Student: Which surface of the target does this binder cover?

Tutor: A patch made mostly of loops, on a flavodoxin-like domain-containing protein from an unclassified Methanosphaera. All the structures and outcomes we discuss are computed, not measured.

Student: Here is the target sequence: MTKTAIIYFSASTNKVTKNIAQKLAQINNDDIYEIKPVDEYTNADLNWNDSNSRTTQEKENNNIRPEIASNIDITNYDNIILGFPVWWYTAPAIIKTFLENNNFTNKTIKIFVTSGGTGINEVETKITQEYPEINWKNGERLTGREDIGKLKEFIEQ

And here is the starting minibinder, 75 residues long: SEFRRRLRERAREIAREYGELLIKNGAESPFGPQDFERLAQSEELIDELPLSEEQKRELKERFARDVEEVRRELQ

Modelled complex:
């Protein structure tokens, strides 16, 4: 019997990504964890119209790794469902912190993304190339409007 | 194409006008050039935005007018 953790990062007060993660966790009563940065993102940090905003700086410097406030111990999980909003056609830098701080030997990761329109294939191409040692399962773009049947299918695929 | 270029410019103008409201209402993802183009041509993507139903309706109408204006400009 395999054990699954739902792990997510959500940057907004409306927390669409969090709400999806909660729905997924309820289906099989999986444990759920939030990736929280030491320095939380403000609305000013998220401003995509500002070339000096924190998220724009993270896009322009691929070496930035925001620190995670609390360690998530993944030792006892076989499968990770990892959820995040798409930032500039890829994963937010804090997701890369999470991936680099943990050992995924003998584990799988399946991602779900939220976005204004960027699809899953674009994000998966980049993240799987950057972390080829991880056993990636097929991910999805989710909107929070999916019925429970579609969410169950996503979990089981 | 010149149609897509002009449409993208119109969508960027809307993004600037709505930027703070969208962020305040919980938009979690920056909108890149491809996303602006998609918004202008997809009511489904507009329906996903963190806006009121009235604001979504107004935005759909705004994009529909912009698309038609760009088409007329290029005739």
């Amino acid at each position: 019997m395999t054990k699954t953790a739902i792990i997510y990062f959500s940057a907004s007060t409306n927390k669409v990504t969090k709400n999806i993660a909660q729905k997924l966790a309820q289906i099989n009563n999986d444990d759920i964890y939030e990736i929280k940065p030491v320095d939380e993102y403000t609305n000013a940090d998220l401003n995509w119209n500002d070339s000096n905003s924190r998220t724009t700086q993270e896009k322009e410097n691929n070496n930035i790794r925001p620190e995670i406030a609390s360690n998530i111990d993944i030792t006892n999980y076989d499968n990770i469902i990892l959820g995040f909003p798409v930032w500039w056609y890829t994963a937010p830098a804090i997701i890369k912190t999470f991936l680099e701080n943990n050992n995924f030997t003998n584990k799988t990761i399946k991602i779900f993304v939220t976005s204004g329109g960027t699809g899953i294939n674009e994000v998966e191409t980049k993240i799987t190339q950057e972390y080829p040692e991880i056993n990636w399962k097929n991910g999805e773009r989710l909107t929070g409007r999916e019925d429970i049947g579609k969410l169950k299918e996503f979990i089981e695929q | 194409s010149e149609f897509r270029r002009r449409l993208r410019e119109r969508a960027r103008e809307i993004a600037r006008e709505y930027g703070e409201l969208l962020i305040k209402n919980g938009a979690e993802s920056p909108f890149g050039p491809q996303d602006f183009e998609r918004l202008a041509q997809s009511e489904e993507l507009i329906d996903e935005l963190p806006l009121s139903e009235e604001q979504k309706r107004e935005l759909k109408e705004r994009f529909a007018r912009d698309v038609e204006e760009v088409r007329r400009e290029l005739q």

How do they meet?

Tutor: In the binder's first helix, L22 and I23 rest against target W48. In the following loop, E28 hydrogen-bonds to target S10, T17 and nearby backbone. D35 in the second helix bonds to target T118, and E48 in the third forms a salt bridge with target R141. Each trial is compared with the incumbent, the best design so far.

Student: What does P30I+Q34R do?

Tutor: It is predicted to improve binding greatly, and becomes the incumbent. In the loop, P30 lies against target W48, W87 and W88. Isoleucine keeps these, reaches target L46 and T55, and forms backbone hydrogen bonds with V86 and W88, plausibly helped by the amide hydrogen that proline lacks. R34 stays against target Y89, adding a hydrogen bond to it and a salt bridge with E122. Either substitution could account for the gain.

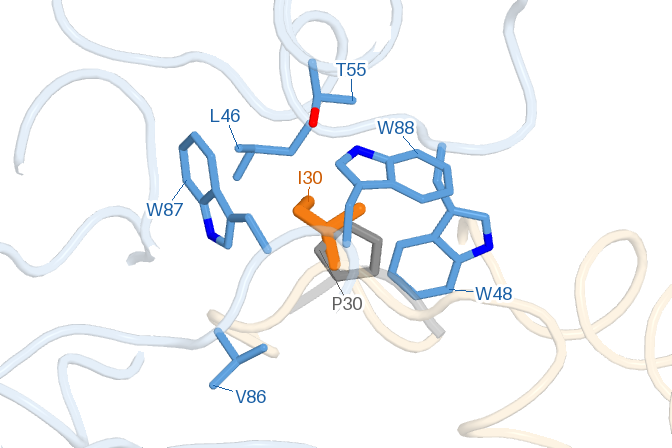
P30I beside target L46, W48, V86, W87 and W88, with the old side chain gray, the new one orange and target residues blue. The close-ups each come from a single predicted structure, whose polar contacts are dashed; the text counts only contacts that most of the models share.

Student: And K24A+F31M on top of that?

Tutor: The modelled interface improves, so both are carried forward. Position 24 in the first helix only grazes target N43 either way, and M31 sits against target W48 and G116 as phenylalanine does. Flexible methionine may fit better, but the contacts don't explain the gain.

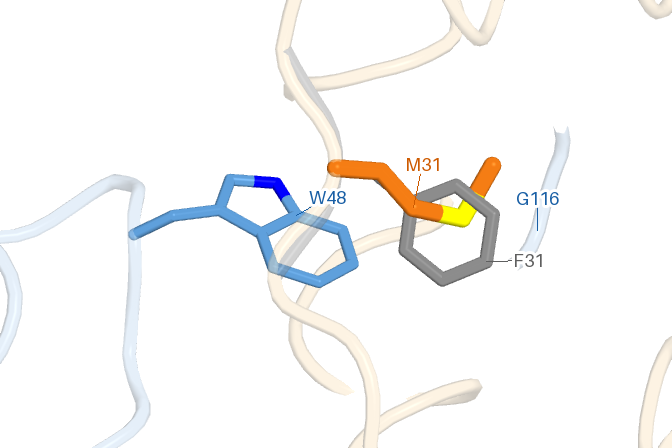
F31M beside target W48 and G116.

Student: How does D35P+R38L fare?

Tutor: It is predicted to be severely damaging. P35 gives up aspartate's hydrogen bonds to target T118, and L38 loses arginine's contacts with target G117 and E122. Proline may also distort the second helix, where both sit.

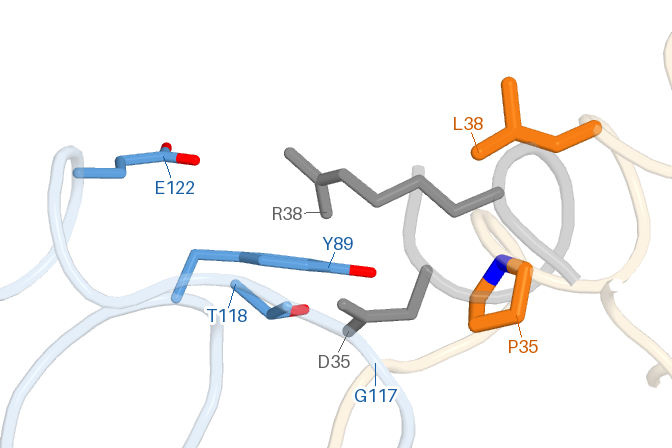
D35P+R38L with target Y89, G117, T118 and E122.

Student: What about G26A+L39A?

Tutor: That design is far less likely to bind, by the model, which cannot place it reliably on the target. In the incumbent, the loop backbone at G26 bonds to target S12, while L39 in the second helix just brushes target G116. Without a dependable structure, the cause stays open.

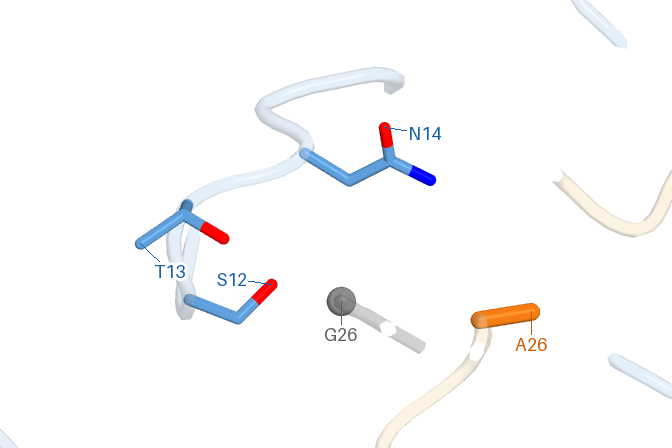
G26A near target S12, T13 and N14, with the variant laid onto the earlier design's pose.

Student: What comes of F36V+R38N?

Tutor: It is predicted to impair binding. F36 leans on target W48, and R38 reaches target G117 and E122. Neither shorter replacement keeps a steady contact, which suggests that the second helix loses useful packing.

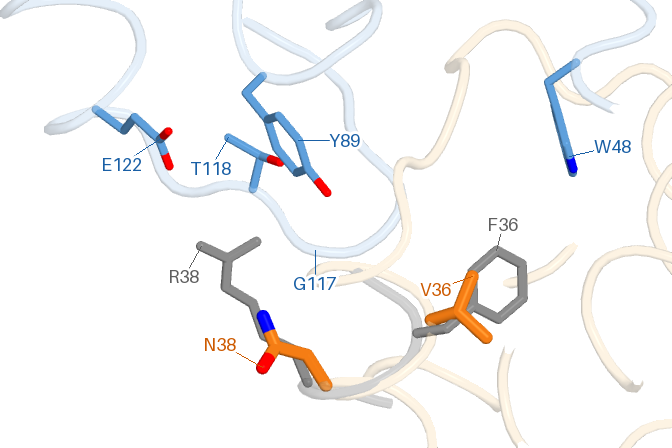
F36V+R38N with target W48, Y89, G117, T118 and E122.

Student: And G26A+P33A?

Tutor: The modelled interface deteriorates. A26 keeps the bond to target S12 and adds contact with N14, while A33 gains a backbone bond to target Y89, which proline only skims. However, binder I23 loses target W48 and binder I30 loses target L46. Glycine permits unusual backbone angles and proline restricts them, so replacing the pair may shift the loop and its neighbours.

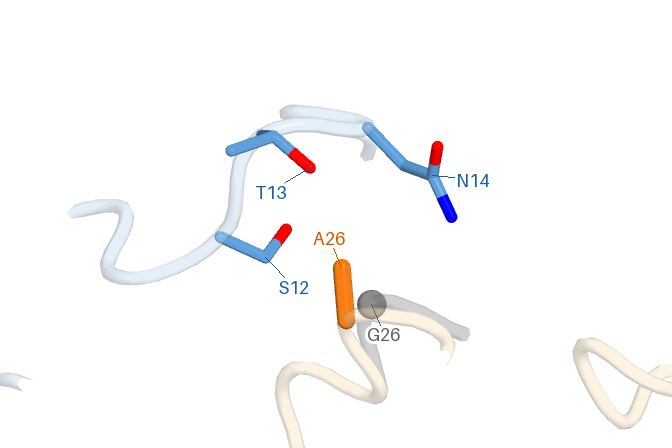
G26A beside target S12, T13 and N14.

Student: What is the prediction for R16Y+G32M?

Tutor: Binding is predicted to be greatly impaired. In the first helix, Y16 still touches target N49 but lacks the backbone bond that R16 makes. M32 adds packing against target W88 and Y89, yet binder I30 loses target L46 and its backbone bond to W88. A side chain in place of glycine may crowd the loop, though the two substitutions aren't separated.

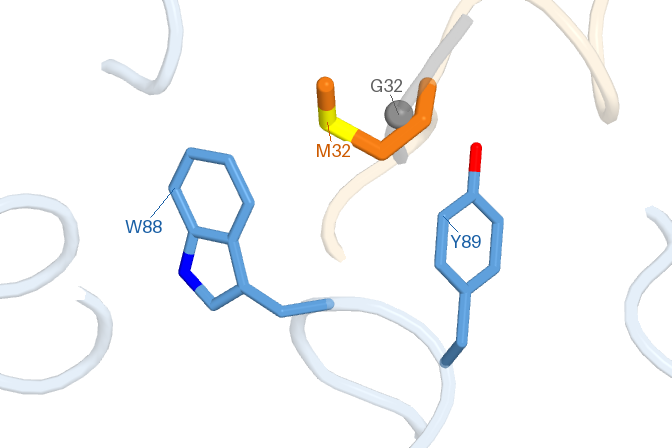
G32M beside target W88 and Y89.

Student: How about A27H+E28Y?

Tutor: This loop pair is predicted to be damaging. Position 27 stays on the fringe. Y28 lies against target N14, V16, P85, T114 and S115, but loses glutamate's hydrogen bonds to S10, T17 and the nearby backbone. Hydroxyls and backbone amides suit a carboxylate, and an aromatic ring is probably a poor exchange.

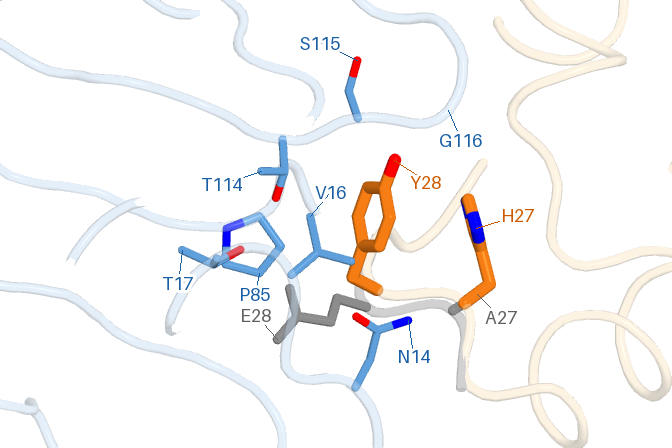
A27H+E28Y with target N14, V16, T17, P85, T114, S115 and G116.

Student: And E28I+M31L?

Tutor: By the model, it is much less likely to bind, and the binder sits differently. Glutamate's network is gone, with I28 making only a backbone bond to target T118, and L31 loses methionine's hold on target W48 and G116. Removing the carboxylate may unmoor the loop, although leucine could contribute.

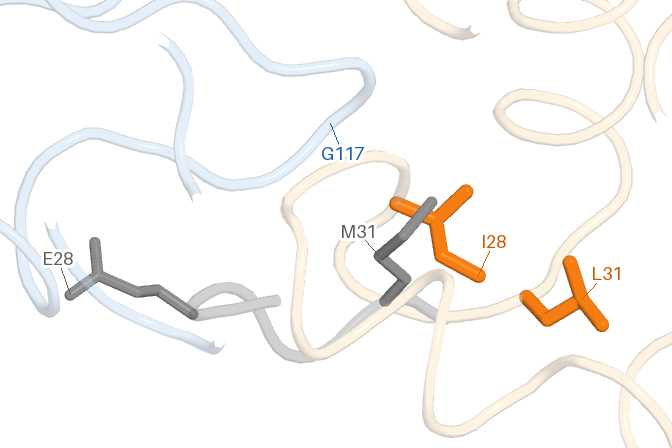
E28I+M31L near target G117, with the old binder laid onto the new pose.

Student: What happens with R34E+L39A?

Tutor: It is predicted to be tolerated, about level with the incumbent, which stays. E34 keeps the packing and backbone bond with target Y89, but faces target E122 with a like charge instead of a salt bridge. A39 loses only a glancing touch on target G116. That salt bridge therefore seems dispensable.

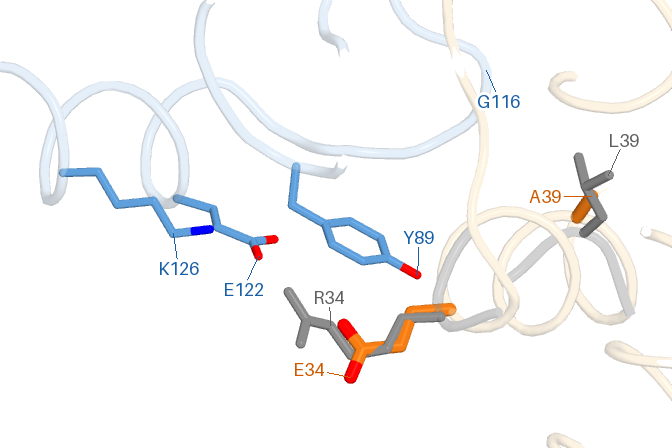
R34E+L39A with target Y89, G116, E122 and K126.

Student: What does G19K+G26F give?

Tutor: The modelled interface deteriorates sharply. F26 loses the backbone bond to target S12, and position 19 hardly meets the target before or after. Along the first helix, R16 loses its bond to target N49, and L22 and I23 lose target W48 and N43 respectively. Bulk at either glycine may displace that helix.

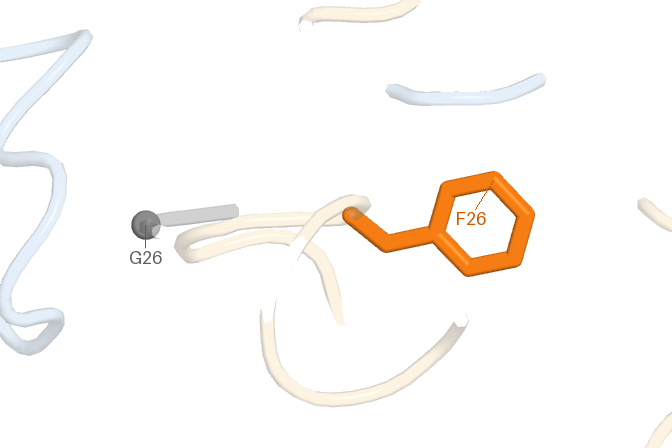
G26F, with the old binder laid onto the new pose and no target residue close enough to draw.

Student: And A27Q+I46V?

Tutor: This pair is predicted to be advantageous and gives the new incumbent. Like alanine, Q27 grazes target S12, and it also brushes G116. Position 46, in the binder's third helix, has no stable contact in either form. These contacts offer no clear reason for the gain.

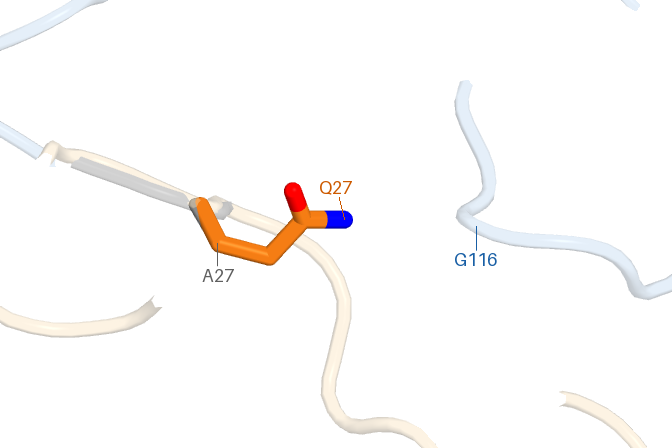
A27Q beside target G116.

Student: How does E28Q+E48N compare?

Tutor: It is less likely to bind, by the model. Q28 bonds to target N14 and T114 in place of S10, A11 and T17. N48 trades the salt bridge with target R141 for a hydrogen bond to R145. Both substitutions remove a negative charge, and either loss could matter.

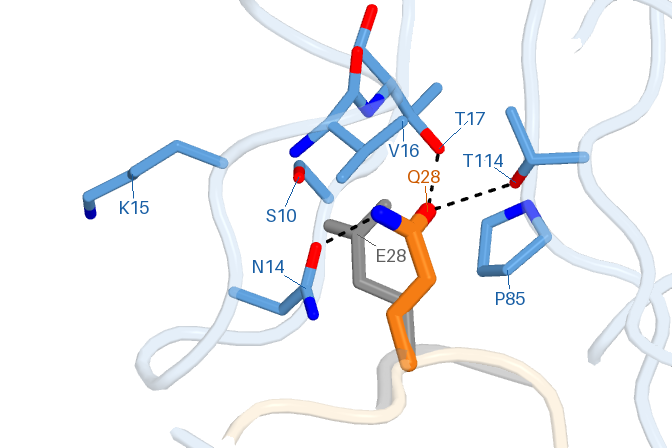
E28Q among target S10, N14, T17, P85 and T114.

Student: What about S29A+R34E?

Tutor: Predicted binding is essentially unchanged, and neither is adopted. In the loop, A29 still touches target S115 but loses serine's bond to the G116 backbone. E34 again holds target Y89 without the E122 salt bridge. Neither the hydroxyl nor the positive charge appears essential.

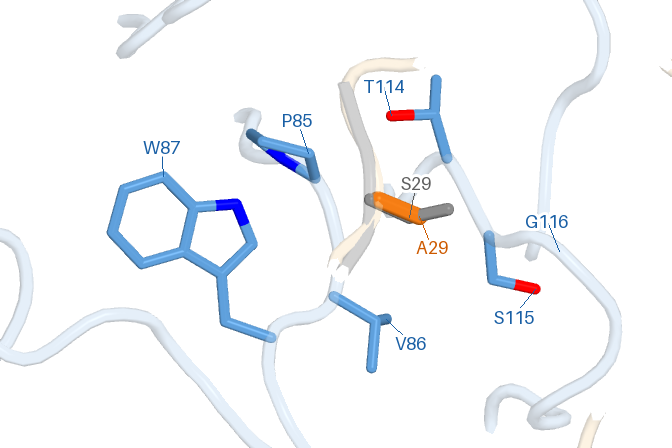
S29A among target P85, V86, W87, T114, S115 and G116.

Student: And I23K+D35V?

Tutor: The pair is predicted to impair binding severely, and no trustworthy placement emerges. In the incumbent, I23 nestles against target N43, L46, N47 and W48, while D35 bonds to target T118. Lysine would bring charge to a partly hydrophobic patch, and valine's side chain cannot hydrogen-bond, so both are plausible causes.

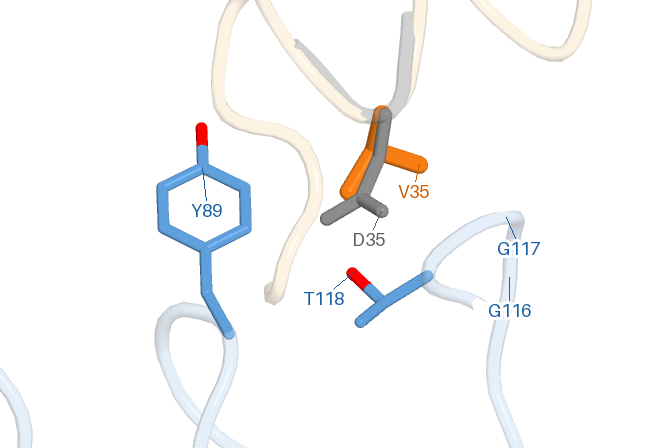
D35V near target Y89, G116, G117 and T118, with the variant laid onto the earlier design's pose.

Student: What follows from E20A+F36H?

Tutor: The modelled interface deteriorates. A20 drops the first helix's hydrogen bond to target N47, and H36 only skims target W48, where phenylalanine rests. The smaller, more polar ring probably covers tryptophan less well, although the lost bond may also count.

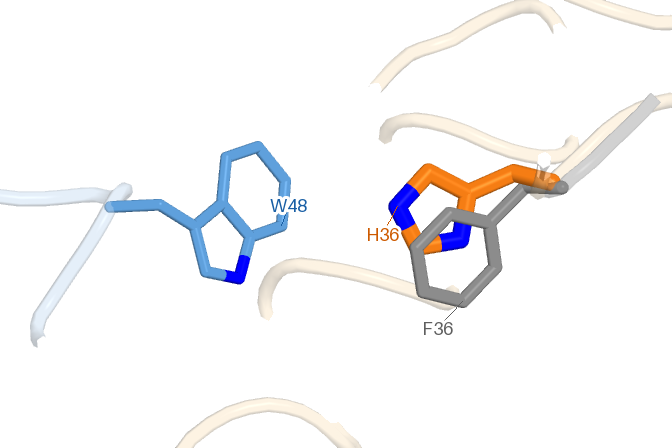
F36H beside target W48.

Student: How does E28Q+L45Y turn out?

Tutor: It is predicted to be highly damaging. Q28 keeps hydrogen bonds to target T17 but loses those to S10 and A11. In the third helix, Y45 retains target G117 and adds R141, while binder R38 and D47 lose their links to target E122 and R145. Neutral glutamine may anchor less well, and the larger tyrosine may disturb its neighbours.

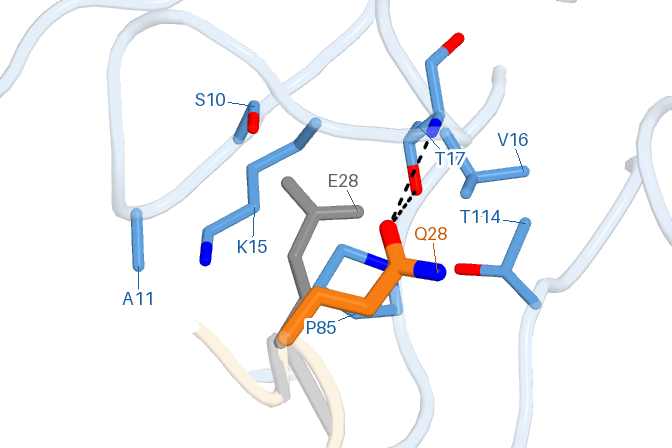
E28Q among target S10, A11, K15, V16, T17 and P85.

Student: And R34Q+R38I?

Tutor: It is predicted to be tolerated, with no real gain, so the incumbent stands. Both salt bridges to target E122 disappear, but Q34 hydrogen-bonds to it and keeps target Y89, and I38 still lies against target G117. Packing may matter more than charge here.

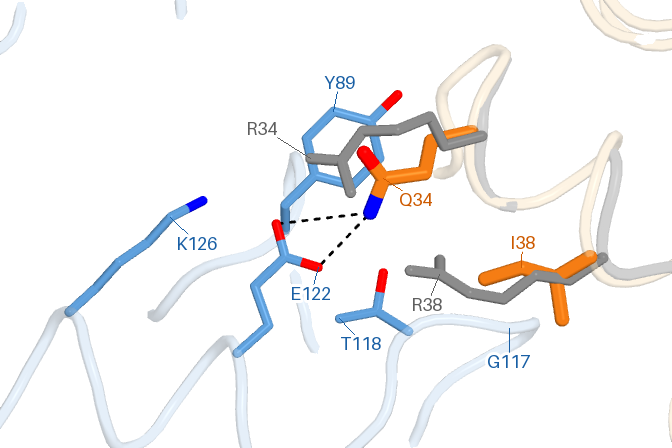
R34Q+R38I with target Y89, G117, T118, E122 and K126.

Student: What does I23Y+D35E do?

Tutor: It makes the design far less likely to bind, by the model. Y23 keeps target L46, N47 and W48 but loses N43. E35 still bonds to target T118 and adds bonds to the G116 and G117 backbone, but leaves Y89. Binder I30 also loses target L46. Despite the added bonds, the larger side chains may strain the fit.

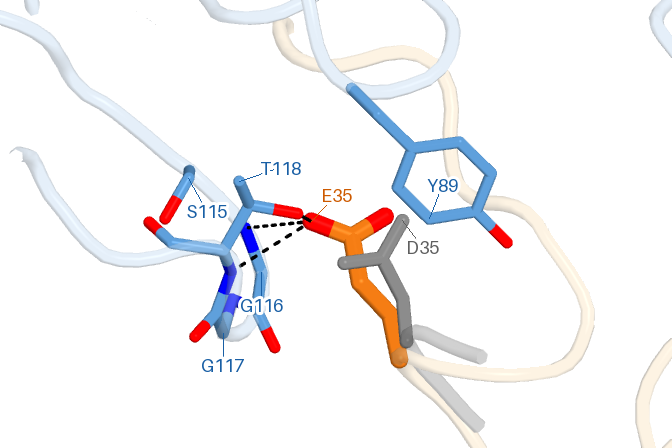
D35E with target Y89, S115, G116, G117 and T118.

Student: Which design is best overall?

Tutor: The one carrying K24A+A27Q+P30I+F31M+Q34R+I46V. By the model, it is far more likely to bind than the starting design, and its interface is predicted with confidence.

Its sequence is: SEFRRRLRERAREIAREYGELLIANGQESIMGPRDFERLAQSEELVDELPLSEEQKRELKERFARDVEEVRRELQ

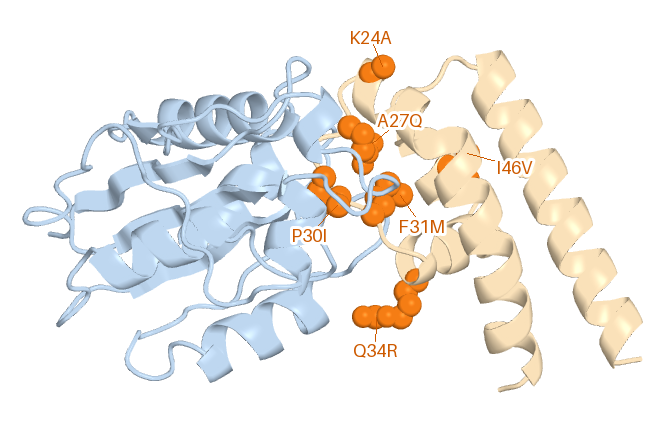
The whole final complex, with the target pale blue, the binder pale orange and side chains that differ from the start as orange spheres.

Student: So what does this target want from a binder?

Tutor: The substitutions all come in pairs, so preferences at single positions are inferences. The predictions favor a binder loop with glutamate at 28, facing target S10 and T17; every design with tyrosine, isoleucine or even glutamine there fares worse. They also favor hydrophobic cover for target W48 from binder I23, I30, M31 and F36, with the backbone at 30 free to pair with target V86 and W88. At binder position 35, they favor a short aspartate bonding to target T118.

The binder's position 34 accepts arginine, glutamine or glutamate, all touching target Y89. Alanine is tolerated at 29, and so is isoleucine at 38, where it keeps contact with target G117. The predictions argue against replacing binder glycines 19, 26 and 32, putting charge or extra bulk at 23, or shrinking F36. New contacts seem to help little when they come at the expense of the existing fit.